A loop tryptophan is the landmark of this site on HybE, a [NiFe]-hydrogenase assembly chaperone from Thiotrichaceae. The starting design, a 66-residue minibinder, laid its third helix beside that residue and its first helix against a neighboring loop. All structures and binding effects described here were computed, not measured.

Target sequence: MPNEPRVALLVDYFQRIAETQMRDVPILNPQLHVQAIDFQPLADQTWLGVLLTPWFMNLIWLTQVQEAFQLGESRDLQLDSGTYSLQLNYADGIGSFYSASLFSPVLQFTDQATAVLVGEQVLQQLLTPSHNSAAQTSAAKSAKLSRRDFLRGQFS

Starting binder: MSPREAFKRLQAVLLEGDPAAAGEVMELQRELESMRGSPEYQIWEFLVKDSIPTLLEQYIERLRQQ

Co-folded model of the target and the binder:
Amino acid sequence: MPNEPRVALLVDYFQRIAETQMRDVPILNPQLHVQAIDFQPLADQTWLGVLLTPWFMNLIWLTQVQEAFQLGESRDLQLDSGTYSLQLNYADGIGSFYSASLFSPVLQFTDQATAVLVGEQVLQQLLTPSHNSAAQTSAAKSAKLSRRDFLRGQFS
Amino acid sequence: MSPREAFKRLQAVLLEGDPAAAGEVMELQRELESMRGSPEYQIWEFLVKDSIPTLLEQYIERLRQQ
């Protein structure tokens, strides 16, 4: 499978933001750096992965190029674990992408490797059918991905 | 106050965890709500707004341990 070139561009884009707009922000975790985690193609040839920065960990969905764009919109992503609403965002040099917050801030992670493992585990769970998928799918379709409820279930 | 300054100050106050700052926390939240919809607020919302619920929970928990 060819690599998705937008992934490297996203990493470069957020590295630039870390050095500029976010340099003096109180929620930065100095133990972390920008890293793309497990970006992989979906059956519809879109791409899904996790982006880790010193201040957030987000689910990122890279759709095919569209001729029109809409600011402030969200789009439902259907996965084996359920349906999730992701928000439309833009980055110079990349174009549009969809994102949902998984962790913000990320101060609880003591090192990069721990944060990466958590991101890998979250993505694996999203791509795997749930035992209670009907109930989970119904809740996710009605609202945005709940960071607190999702985390509480995973990190007792 | 700009959205950037309001978000940064709220984060700093919440991270410090001083119970005496509860009034300032409430005022900053009101100021941020009044800024919703502005172009600058939208940029900072994308970058950092999602941190606020988590920081508030931690701040409230510290108050309860007093």

Each mutant added one substitution to the current lead, the best binder design up to that point.

## Mutant 1: Pro53

Changing proline 53 to arginine appeared to greatly enhance predicted binding. Neither residue held a steady target contact, but the binder shifted. Its Arg4, Gln11 and Ser51 gained hydrogen bonds to the backbone of target Gln21, Ile27 and Trp55, respectively, while Ser51 lost its backbone bond to target Ser104. Removing a proline probably let helix 3 settle better. This became the current lead.

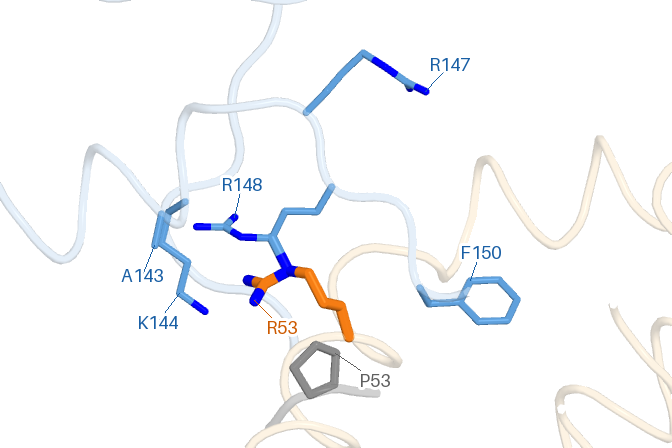
Proline 53 (gray) to arginine (orange), with target residues including Arg147, Arg148 and Phe150 in blue. Throughout, dashed lines are the polar contacts of just the one model drawn; the text follows the consensus of the predictions, so the two can differ.

## Mutant 2: Leu32

Swapping leucine 32 to phenylalanine left predicted affinity about the same. The leucine, in helix 2, had no steady partner, whereas the ring reached target Phe155. That extra packing was not enough to displace the lead.

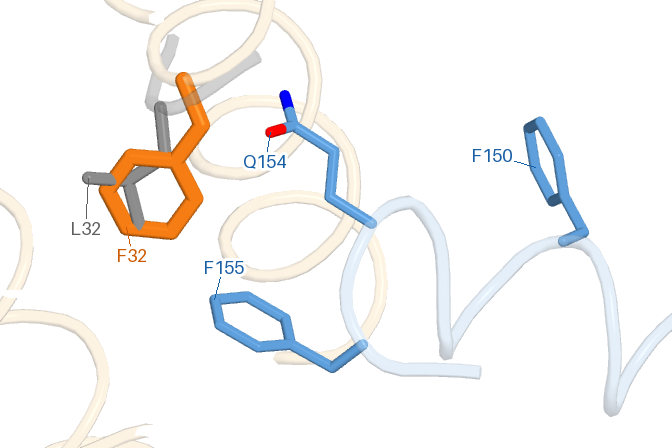
Leucine 32 to phenylalanine, with target Phe150, Gln154 and Phe155.

## Mutant 3: Tyr41

My reading of the prediction was that tyrosine 41 to methionine left binding essentially unchanged. Neither side chain engaged HybE consistently from this helix 3 position, and the tyrosine stayed.

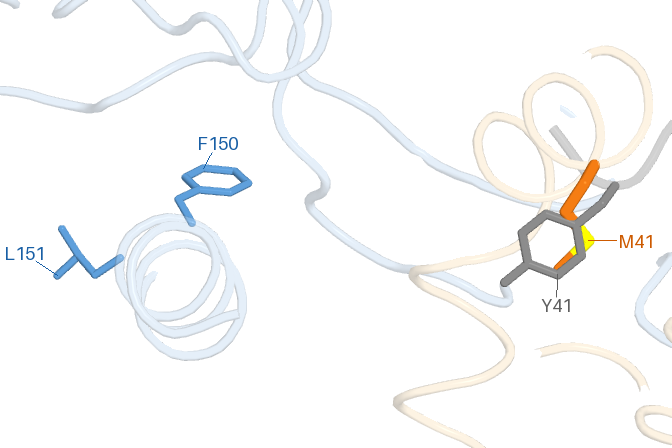
Tyrosine 41 to methionine, with target Phe150 and Leu151.

## Mutant 4: Leu47

Owing to the change of leucine 47 to tyrosine, the modeled complex weakened sharply. Like the leucine, the tyrosine lay against target Ile17 and Met22 and made a backbone hydrogen bond to Trp55, but it also reached Gln21. The binder moved, parting its Phe46 from target Phe14 and breaking the bond from its Ser51 to target Trp55. The larger ring probably crowded this part of helix 3, and leucine was retained.

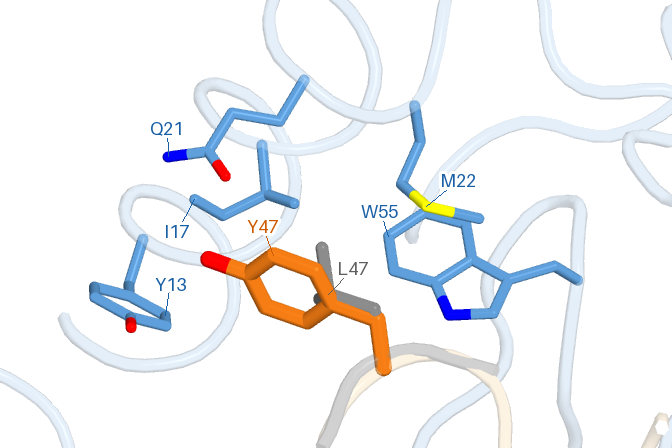
Leucine 47 to tyrosine, with target Tyr13, Ile17, Gln21, Met22 and Trp55.

## Mutant 5: Ile52

The model suggested that isoleucine 52 to proline severely hindered recognition of HybE. The isoleucine had no steady target contact, and the mutant could not be placed reliably. Proline lacks the backbone NH that a helix needs, so it likely distorted helix 3. The lead stood.

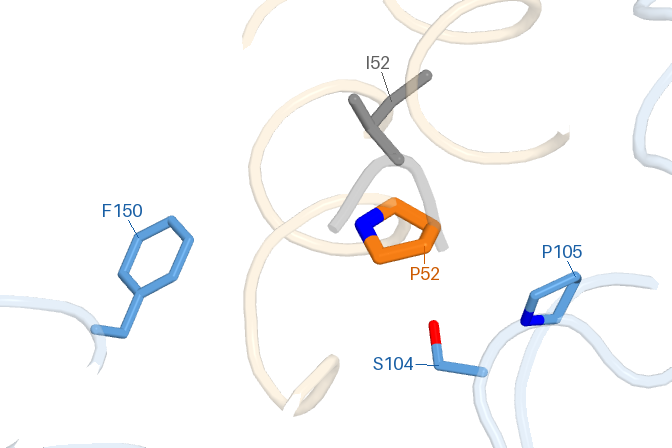
Isoleucine 52 to proline, with target Ser104, Pro105 and Phe150.

## Mutant 6: Arg30

Modeled next was arginine 30 to serine, which appeared to leave binding unaffected. Neither residue had a lasting target partner at this spot in helix 2, and the substitution was not kept.

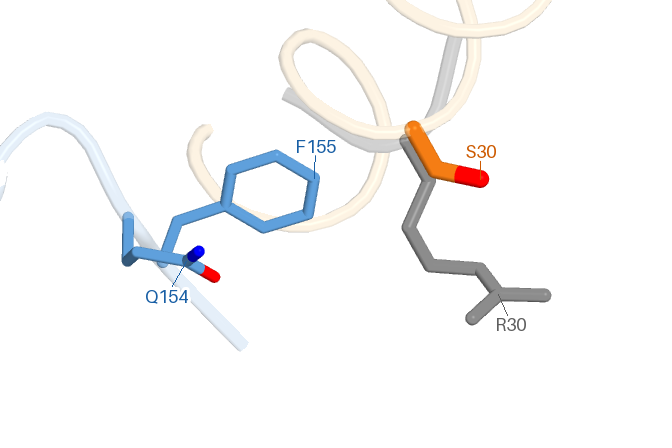
Arginine 30 to serine, with target Gln154 and Phe155.

## Mutant 7: Trp44

Swapping tryptophan 44 to tyrosine gave a stronger predicted binder. The tryptophan, in helix 3, had rested on target Gln21, Met22 and Val25. Tyrosine packed only against Gln21 but also hydrogen-bonded to its backbone, suggesting that a well-placed polar group suited this loop better than a broader ring. It joined Arg53 in the current lead.

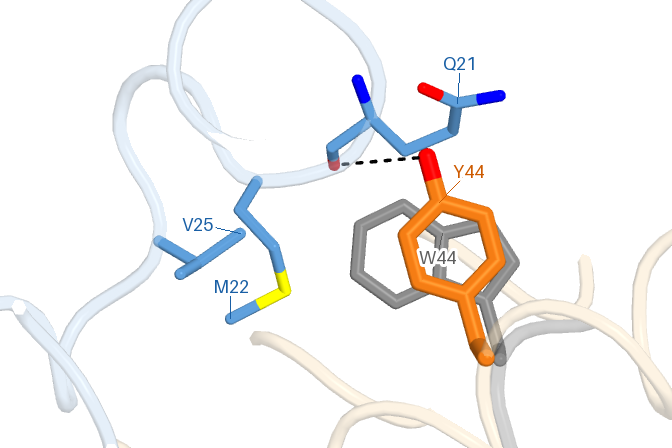
Tryptophan 44 to tyrosine, with target Gln21, Met22 and Val25.

## Mutant 8: Ala21

As I read the model, alanine 21 to glycine left binding about the same. This binder loop position had no steady target contact either way. The pose shifted, separating binder Phe7 from target Phe155 and binder Met26 and Gln29 from target Leu151, at no evident cost. Alanine stayed.

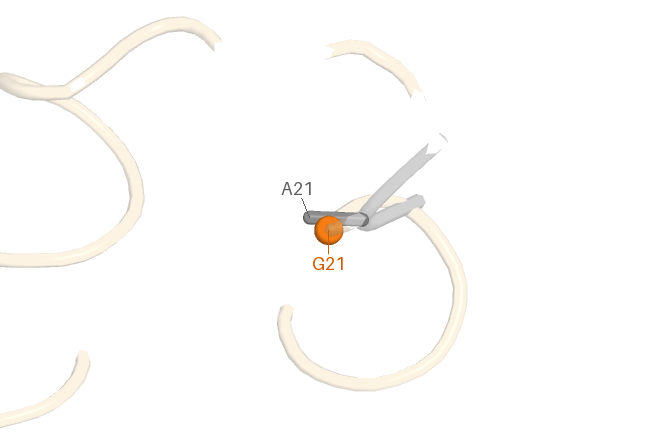
Alanine 21 to glycine, with no target residue near enough to draw.

## Mutant 9: Arg4

With arginine 4 changed to asparagine, the predicted complex weakened. From helix 1, the arginine had hydrogen-bonded to the backbone of target Gln21 and Arg23. Asparagine, probably too short to reach, held no steady contact. The binder also shifted, losing helix 2 contacts with target Leu151 and Gln154. Arginine was retained.

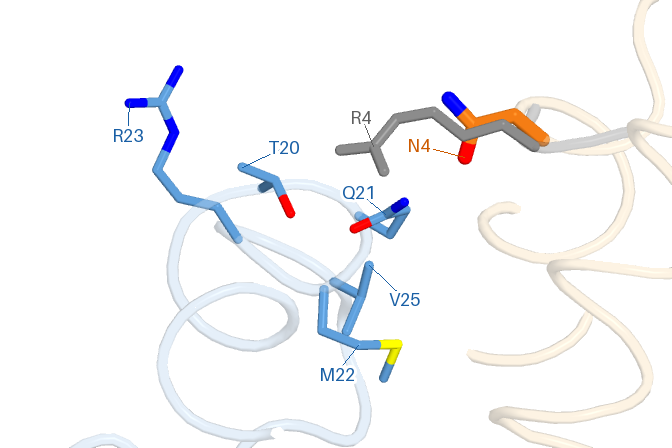
Arginine 4 to asparagine, with target residues including Gln21, Met22 and Arg23.

## Mutant 10: Phe46

The model suggested that phenylalanine 46 to tyrosine made little difference to recognition. The helix 3 ring still lay against target Asn89 and now hydrogen-bonded to it, but left Phe14, perhaps an even trade. Binder Glu33 also stopped packing against target Gln154. The lead was unchanged.

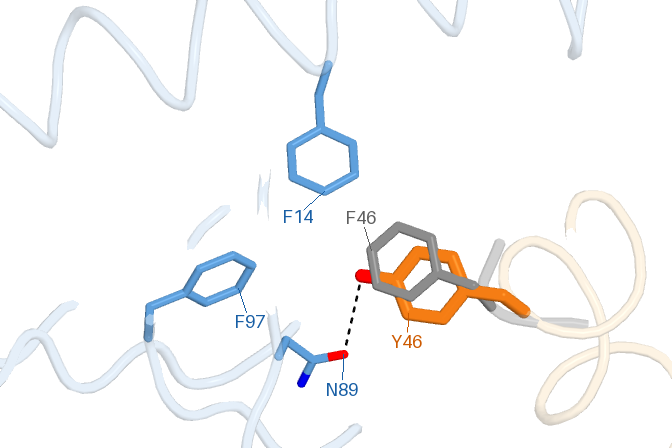
Phenylalanine 46 to tyrosine, with target Phe14, Asn89 and Phe97.

## Mutant 11: Ile43

When modeled, isoleucine 43 to glycine appeared to impair binding. Both residues only grazed target Gln21. Binder Tyr44 gained packing against target Met22, while helix 2 lost contacts with target Leu151 and Gln154. Similar losses had been harmless in mutants 8 and 10, so I suspected that glycine destabilized helix 3. Isoleucine stayed.

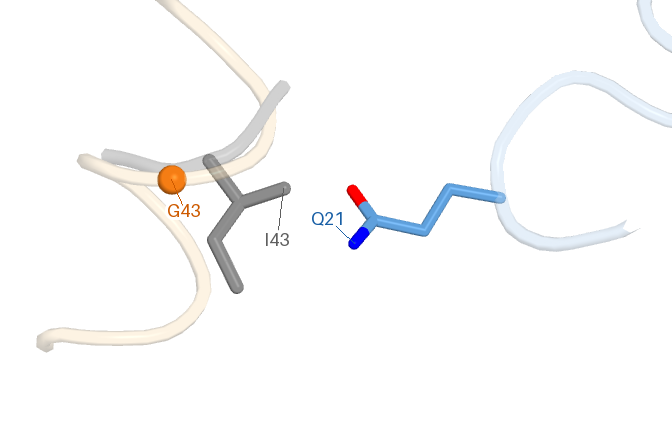
Isoleucine 43 to glycine, with target Gln21.

## Mutant 12: Ser51

Swapping serine 51 to threonine left a much weaker predicted binder. Threonine kept the serine's packing against target Ser104 and Pro105, adding contact with Ile27 and a hydrogen bond to the Trp55 backbone. Binder Lys49 picked up target Phe155 and Ser156, while binder Glu33 lost its packing against target Gln154. These contacts did not explain the drop, though a branched side chain may have strained helix 3 here. Serine was kept.

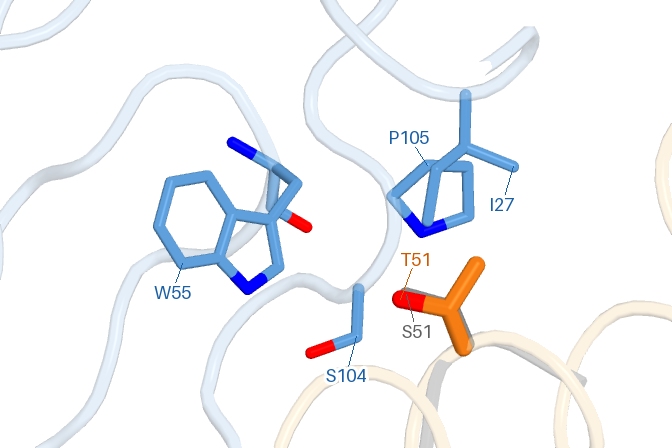
Serine 51 to threonine, with target Ile27, Trp55, Ser104 and Pro105.

## Mutant 13: Arg64

I took the prediction for arginine 64 to lysine to mean essentially unchanged binding. This swap near the end of helix 3 kept the charge, and neither residue steadily touched HybE. Binder Gln29 lost its hydrogen bond to target Leu151, and binder Glu33 its packing against target Gln154. The lead stood.

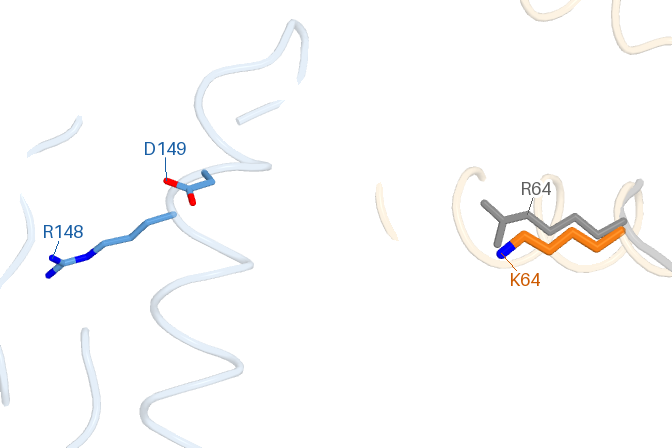
Arginine 64 to lysine, with target Arg148 and Asp149.

## Mutant 14: Glu33

With glutamate 33 changed to asparagine, the modeled complex held about as well as before. This helix 2 position still lay against target Gln154 but lost its backbone hydrogen bond there, while binder Lys49 gained a bond to target Gln87. The substitution was not carried forward.

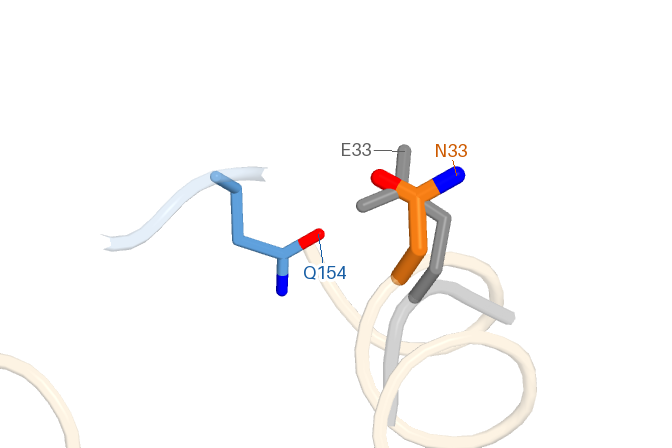
Glutamate 33 to asparagine, with target Gln154.

## Mutant 15: Glu33 again

The model suggested that glutamate 33 to leucine did not appreciably affect recognition. Leucine gave up both the packing and the hydrogen bond with target Gln154, implying that they contributed little. Glutamate stayed.

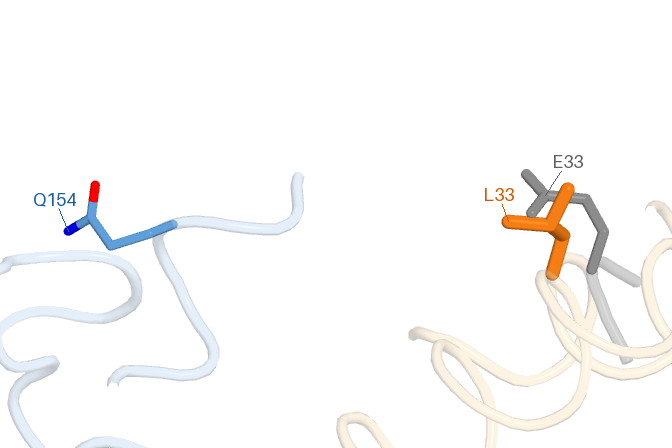
Glutamate 33 to leucine, with target Gln154.

## Mutant 16: Gln11

Modeled here was glutamine 11 to leucine, and it appeared to enhance binding. This helix 1 position still packed against target Pro26 and Ile27 but gave up its hydrogen bond to the Ile27 backbone, and binder Glu33 lost its packing against target Gln154. Leucine probably matched the nonpolar proline and isoleucine well enough to outweigh the lost bond. This became the current lead.

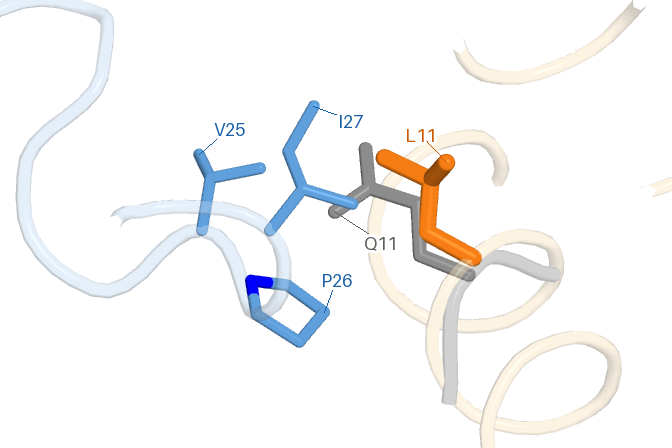
Glutamine 11 to leucine, with target Val25, Pro26 and Ile27.

## The resulting design

Mutant 16 was the best overall, with far better predicted binding than the start. It combined proline 53 to arginine, tryptophan 44 to tyrosine and glutamine 11 to leucine. In its confidently modeled interface, binder Arg53 also hydrogen-bonded to the backbone of target Phe155.

Final binder: MSPREAFKRLLAVLLEGDPAAAGEVMELQRELESMRGSPEYQIYEFLVKDSIRTLLEQYIERLRQQ

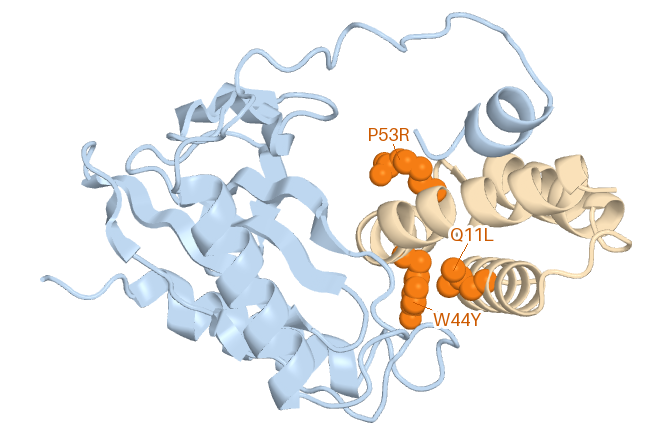
The whole final complex, with the target pale blue, the binder pale orange and the substituted side chains as orange spheres.

The predictions favored an interface carried by binder helices 1 and 3. Aliphatic side chains suited the nonpolar patch, with binder Leu11 and Leu15 on target Pro26 and Ile27, and binder Leu47 and Val48 around target Met22. The target backbone around Gln21 favored long-reaching hydrogen-bond donors, supplied by binder Arg4 and Tyr44. Binder position 51 did better with a small serine against target Ser104 and Pro105, while position 46 accepted phenylalanine or tyrosine. The helix 2 substitutions mattered little.

The predictions argued against tyrosine at binder position 47, threonine at 51, a shorter side chain at 4, and proline or glycine within helix 3. They favored an intact helix with well-fitted side chains over simply adding contacts.